Side-chain replacements in a nanobody designed against an RTX toxin-activating lysine-acyltransferase

The target was an RTX toxin-activating lysine-acyltransferase from Sphingomonadaceae: MPALIHQQFYIFHDGDKPVGLALWAKCGAQAERKLEGGMIEPENRLTLEEWRSGDRLWLVDLIAPFANAENRHREVMIADLISGPLKGQAFSFHQTDPATGKRAVQQVGADAGDKLKAVIEKALADTAP

The starting binder was a nanobody, numbered sequentially along its chain: DVQLVESGGGLVQAGGSLGLSCAASGTIDIFNTMGWYRQAPGKQREMVATSSTFGIINYADSAKGRFTISRDNAKNTVYLQMNSLKPEDTAVYYCNYRPGFFPPGDDGYWGQGTQVTVSS

Here is the predicted structure of the unmutated complex.
């Protein structure tokens, strides 16, 4: 895994148990064009060097085998990334729109961590004992 | 249950601007995605723009550079500013709310729609 070699990954734990894995790439223009195309074809997979070819950050994989509507693992994993290893950094990723079934590029701004912090602080204040 | 109240539609000349708003109420998840979809007569509903609680944003190619989505999380309200409107933008615009950023395959809650008409 090129992301492991470049240390561009984050492992999510529940206690001692690993429950998720995020992989990101730091892309130059050519790597970004491959990712914008969705990496569907084998020839559009990133090479080892392309994972660290520039400054354009892409969340390539978000692997959450135990995620469901009750535990919201994927949402929590994104929250952890923007508050920790990806704090202050804009990034992109692909997601299928559930209403249309079409893949689209999602954008996360560099201030997402600050916005999330404000939302959590308000929610905690509204539910404080 | 989530209820959506849309406003801001209407008739505008080509090149003009129009703002839409949608307020969500009821059982609102802290992590959610809201956005705007549109449907012209005889066409399938298409995504226009979506935004998560903390700014995971997506625009349709047809909207990029002309439309801006924004949110007021305190009011659970999403806004769509539409500039440089074209007759092709004529459609019913629907607000959508989904819990989470990665919904489990259903399309959540929909507003009743607001008509946007762009005359040449």

All structures and binding effects described here were computed, and none should be taken as an experimental measurement.

In trial 1, I57T/N58Q was predicted to strengthen binding. Binder residue 57, in CDR2, kept its backbone hydrogen bond with target Gln107. Binder Asn58 had only rested against target Gln106, whereas the longer glutamine hydrogen-bonded to target Asp97 and Gln106 and reached Ala104. That added reach may explain the gain, although the replacements were not tested separately. This variant became the parent sequence.

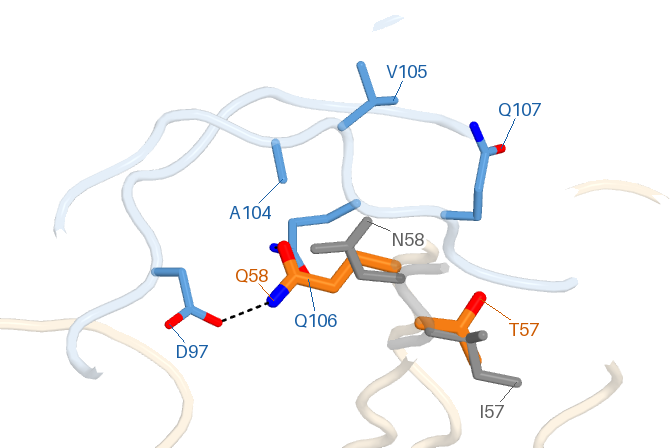
I57T/N58Q near target Asp97, Ala104, Gln106 and Gln107, with old side chains gray, new ones orange and target residues blue. These views use one predicted model apiece and draw its polar contacts as dashes; some don't hold up in repeat predictions, and the text doesn't count them.

In trial 2, T57I/F101L was predicted to bind far worse and was discarded. The backbone bond to target Gln107 survived. In the binder's CDR3, Leu101 still contacted target Glu75 but lacked the phenylalanine's backbone bond to target Gln95, and binder Phe102 lost target Leu62. Either replacement could have been responsible.

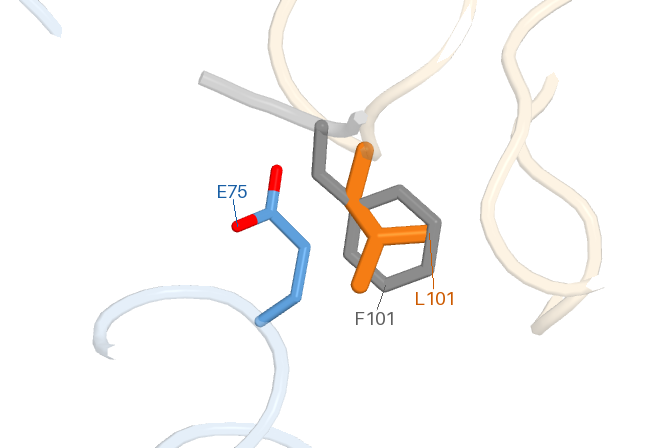
F101L beside target Glu75.

Trial 3, Q58L/F101R, was strongly disfavored by the calculation and was dropped. The variant could not be placed reliably on the target. Leucine cannot form the side-chain hydrogen bonds of binder Gln58, and arginine put a charge where an aromatic ring had been, so both were plausible causes.

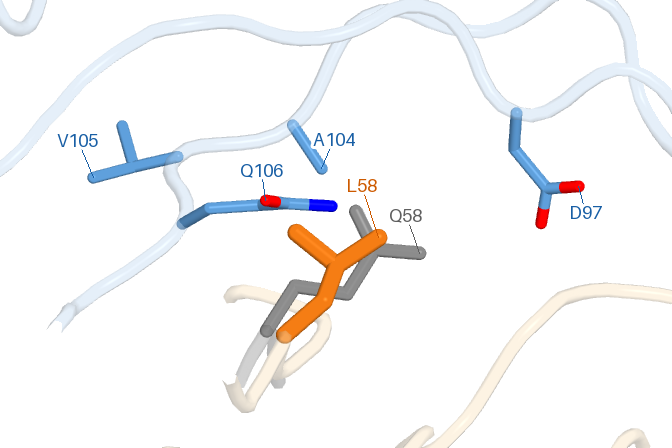
Q58L among target Asp97, Ala104, Val105 and Gln106.

In trial 4, G55S/F102I was predicted to weaken binding greatly, and the parent sequence stood. No dependable complex emerged. Binder Gly55 had only grazed the target, but Phe102 had nestled among target Leu62, Arg74, Glu75, Ile78, Phe93 and Gln95. A smaller, β-branched isoleucine may fill that site poorly, while serine may restrict the CDR2 backbone.

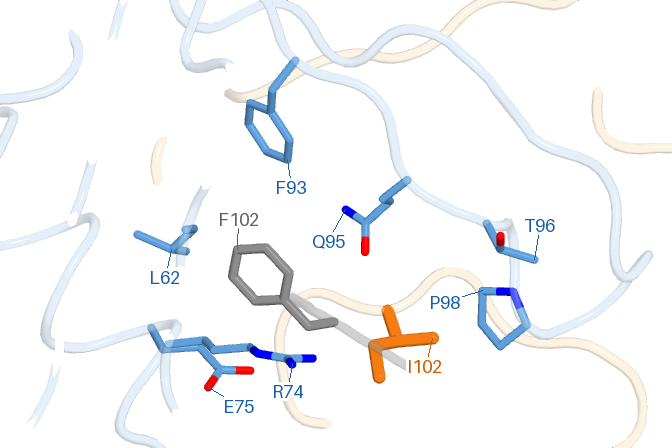
F102I superimposed on the parent pose, near target Leu62, Arg74, Phe93 and Gln95.

Trial 5, T50H/F102W, left predicted binding about unchanged and was not adopted. Binder Trp102 kept most of the phenylalanine's neighbors, though not target Glu75, suggesting room for a larger aromatic ring. Binder residue 50 in CDR2 remained marginal to the interface, and binder Asp29 gained a salt bridge with target Arg72.

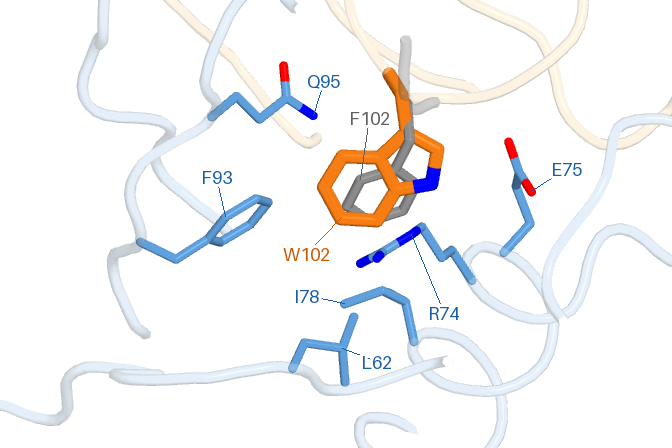
F102W among target Leu62, Arg74, Glu75, Ile78, Phe93 and Gln95.

In trial 6, F31R/P99E was predicted to bind worse and was set aside. Binder Phe31, in CDR1, had lain against target Glu75 and Val76. Arginine formed a salt bridge with that glutamate but also approached target Arg72, where repulsion may have offset the benefit. Binder Glu99 made little contact, and packing against target Ala79 and Val119 diminished.

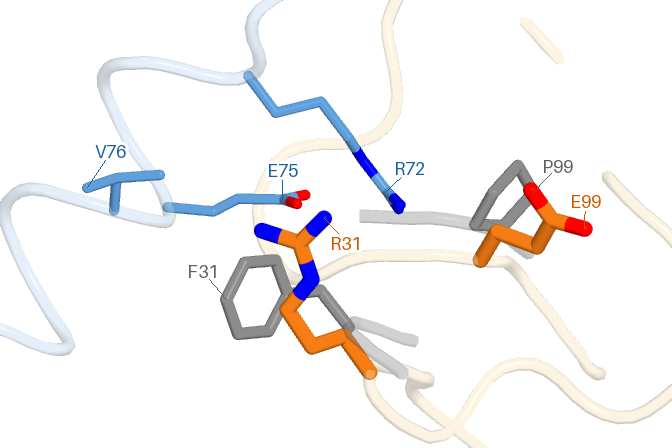
F31R/P99E near target Arg72, Glu75 and Val76.

Trial 7, F101L/F102L, was disfavored by the calculation and was not kept. Binder residue 101 again lost its backbone bond to target Gln95. Binder Leu102 no longer reached target Leu62 or Glu75, consistent with a site better filled by an aromatic ring.

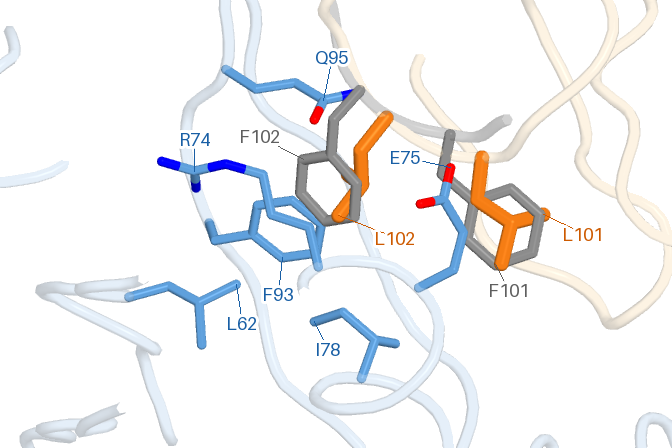
F101L/F102L with target Leu62, Arg74, Glu75, Ile78, Phe93 and Gln95.

In trial 8, F54V/F101L was predicted to bind better and became the parent sequence. In CDR2, binder Val54 kept target Ile82 and Leu116 while giving up Ala79. Binder Leu101 lost the bond to target Gln95 but gained target Ile78, and binder Phe31 reached target Leu116. The smaller valine may have let the loops settle differently against these helical residues. Leucine at binder position 101 was evidently acceptable here, which cast suspicion on its earlier partners, T57I and F102L.

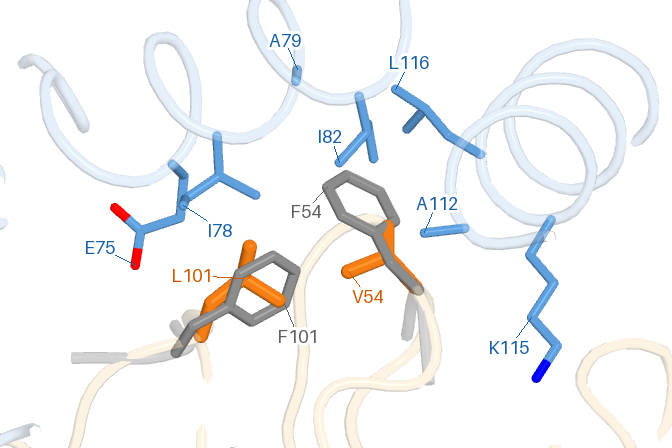
F54V/F101L near target Glu75, Ile78, Ala79, Ile82 and Leu116.

In trial 9, I30F/L101R was predicted to bind much worse and was rejected. No trustworthy binding geometry was obtained. Binder Ile30 in CDR1 had touched target Val119 and Ala123, where phenylalanine might be too bulky. Arginine at binder position 101 had now accompanied two large losses, suggesting a poor fit despite the nearby acidic target Glu75.

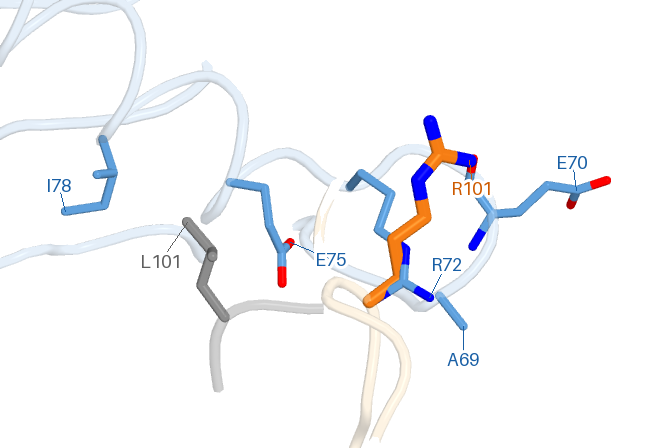
L101R superimposed on the parent pose, near target Arg72, Glu75 and Ile78.

Trial 10, L101D/F102L, was heavily disfavored by the calculation, leaving the parent sequence in place. The variant's placement was uncertain. Aspartate would probably be repelled by target Glu75, compounding the loss of the ring at binder position 102.

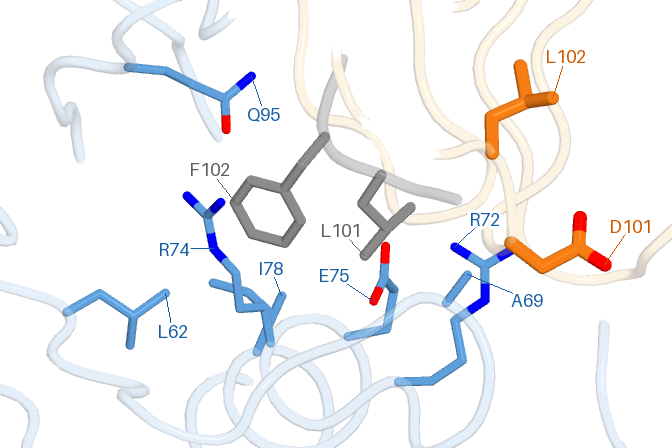
L101D/F102L superimposed on the parent pose, near target Leu62, Arg74, Glu75 and Ile78.

In trial 11, I56L/G100N was predicted to weaken binding and was discarded. Binder Ile56 had spanned the target strand residues Phe93, Gln106 and Val108, of which leucine retained only the last, suggesting that the position of the branch mattered. Binder Gln58 also lost its bond to target Gln106, although binder Tyr37 gained one to target Asp97. Binder Asn100, like the glycine, only brushed target Arg72 and Glu75.

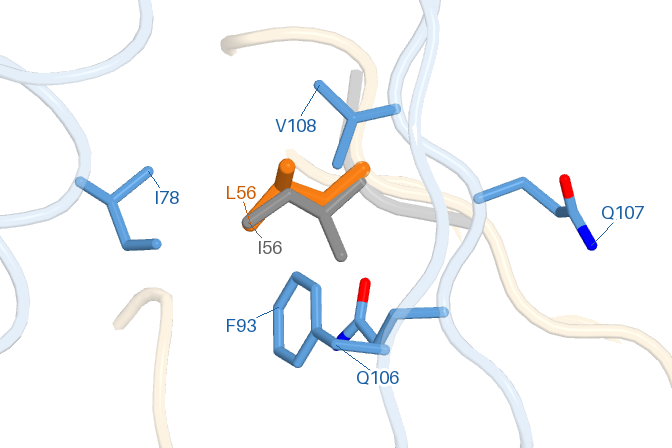
I56L near target Phe93, Gln106 and Val108.

Trial 12, T57E/G100N, was predicted to bind worse and was dropped. Binder Glu57 preserved the backbone pairing with target Gln107 but lacked an additional bond from the threonine hydroxyl to that residue's backbone. Binder Asn100 again contributed little contact and may have cost CDR3 a conformation that glycine permits.

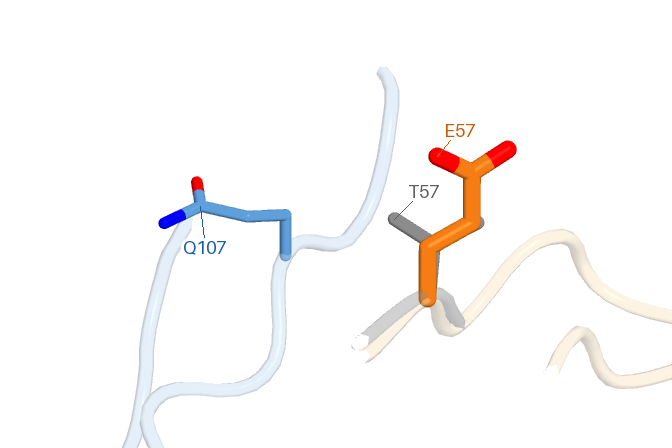
T57E beside target Gln107.

In trial 13, T53V/L101Q was favored by the calculation and became the parent sequence. Binder Thr53 in CDR2 had scarcely met target Val119, whereas the similarly shaped but nonpolar valine packed against it. Binder Gln101 kept the backbone bond to target Glu75 without the leucine's packing, and binder framework Tyr37 engaged target Asp97 and Ala99. A better hydrophobic match may have helped, but neither replacement was isolated.

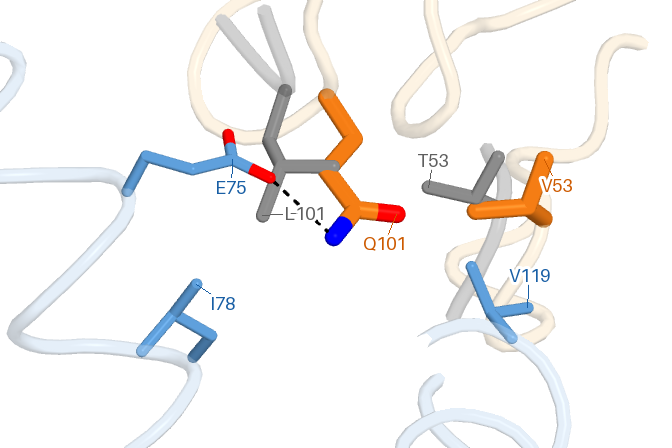
T53V/L101Q with target Glu75, Ile78 and Val119.

In trial 14, I30V/G100K was predicted to weaken binding sharply and was not kept. Binder Val30 still touched target Ala123, and Lys100 found no lasting partner. Elsewhere, binder Val54 lost target Ile82 and binder Phe102 lost target Leu62, so the damage may have been indirect.

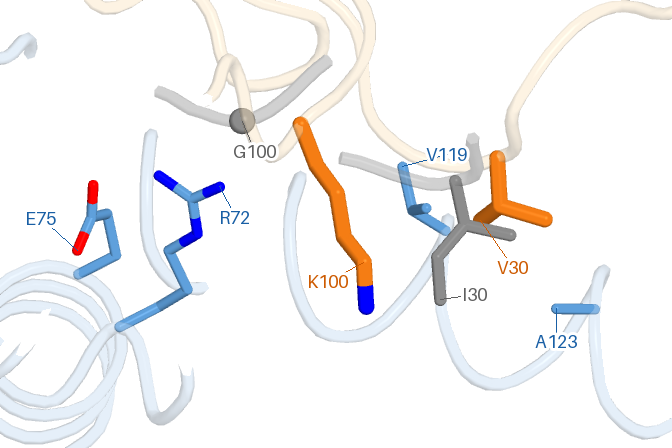
I30V/G100K near target Arg72, Glu75, Val119 and Ala123.

Trial 15, R98V/D106I, was predicted to bind far worse and was rejected. In CDR3, binder Arg98 had leaned on target Pro98 and binder Asp106 had skimmed it, but neither new side chain held a contact. Binder Tyr37 also lost target Asp97 and Ala99, suggesting a looser hold on this whole target loop.

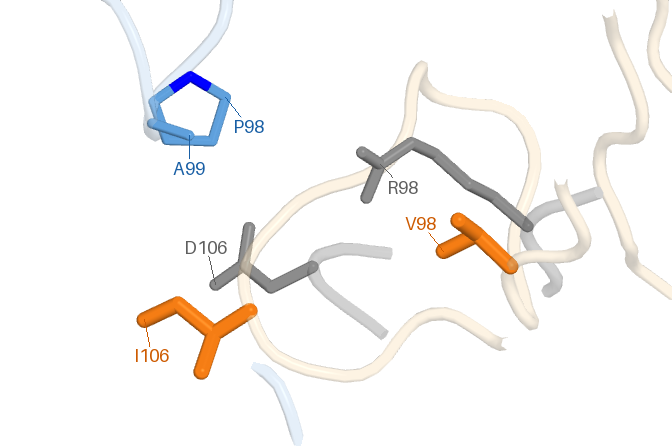
R98V/D106I near target Pro98 and Ala99.

In trial 16, G55S/G105S was disfavored by the calculation, and the parent sequence stood. Binder Ser55 gained a hydrogen bond to target Lys115, binder residue 105 still had no stable contact, and binder Val54 lost target Ile82. The contacts did not clearly explain the result, which may reflect reduced backbone freedom.

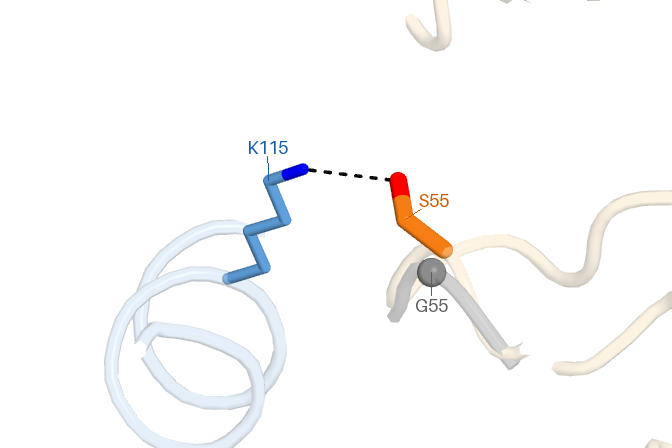
G55S beside target Lys115.

In trial 17, Q58L/Q101N was predicted to bind much worse and was discarded. Binder Leu58 lay against target Ala104 and Gln106 but lacked the hydrogen bonds to target Asp97 and Gln106. Binder Asn101 kept the backbone bond to target Glu75 and touched Ala69, while binder Phe102 lost target Leu62 and Ile78. Both the missing bonds and the reduced packing may have contributed.

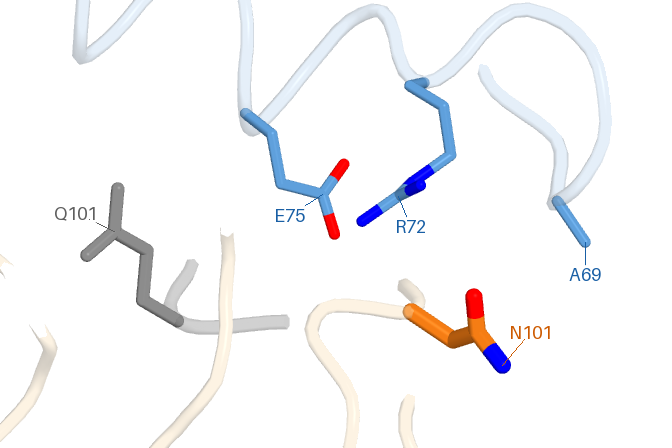
Q101N near target Ala69, Arg72 and Glu75, with the parent binder superimposed on the new pose.

The best design came from trial 13 and carried T53V/F54V/I57T/N58Q/F101Q relative to the start. It had a confidently modelled interface and was predicted to bind far better than the starting nanobody.

Its sequence was: DVQLVESGGGLVQAGGSLGLSCAASGTIDIFNTMGWYRQAPGKQREMVATSSVVGITQYADSAKGRFTISRDNAKNTVYLQMNSLKPEDTAVYYCNYRPGQFPPGDDGYWGQGTQVTVSS

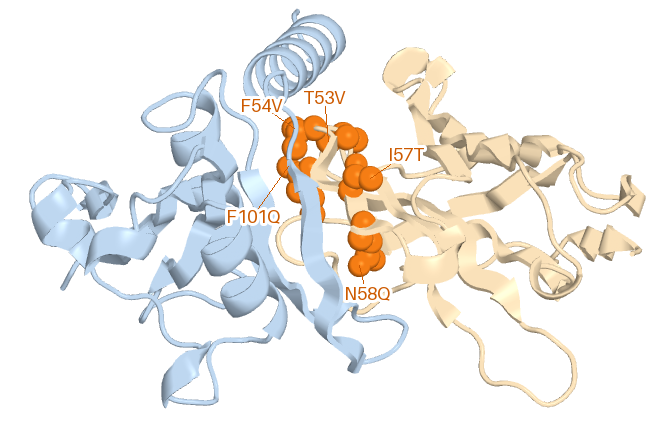
The final complex, with the target pale blue, the binder pale orange and side chains that differ from the start as orange spheres.

Although replacements always came in pairs, the predictions appeared to favor an aromatic ring at binder position 102, set among target Leu62, Ile78 and Phe93. They also favored compact, β-branched hydrophobic residues in CDR2: Val53 on target Val119, Val54 on target Ile82 and Leu116, and Ile56 on target Phe93 and Val108. The preferred polar contacts joined binder Thr57 to the backbone of target Gln107, and binder Gln58 to target Asp97 and Gln106. Binder position 101 accepted uncharged phenylalanine, leucine or glutamine, with its backbone bonded to target Glu75. Binder Ile30 and Phe31 covered the target helices, while binder Tyr37, Arg98 and Trp110 held the target loop from Asp97 to Thr100. The calculation disfavored variants with a charge at binder position 31, 57 or 101, leucine at 56 or 58, an aliphatic residue at 102, hydrophobic replacements at 98 and 106, or loss of glycine at 55 or 100.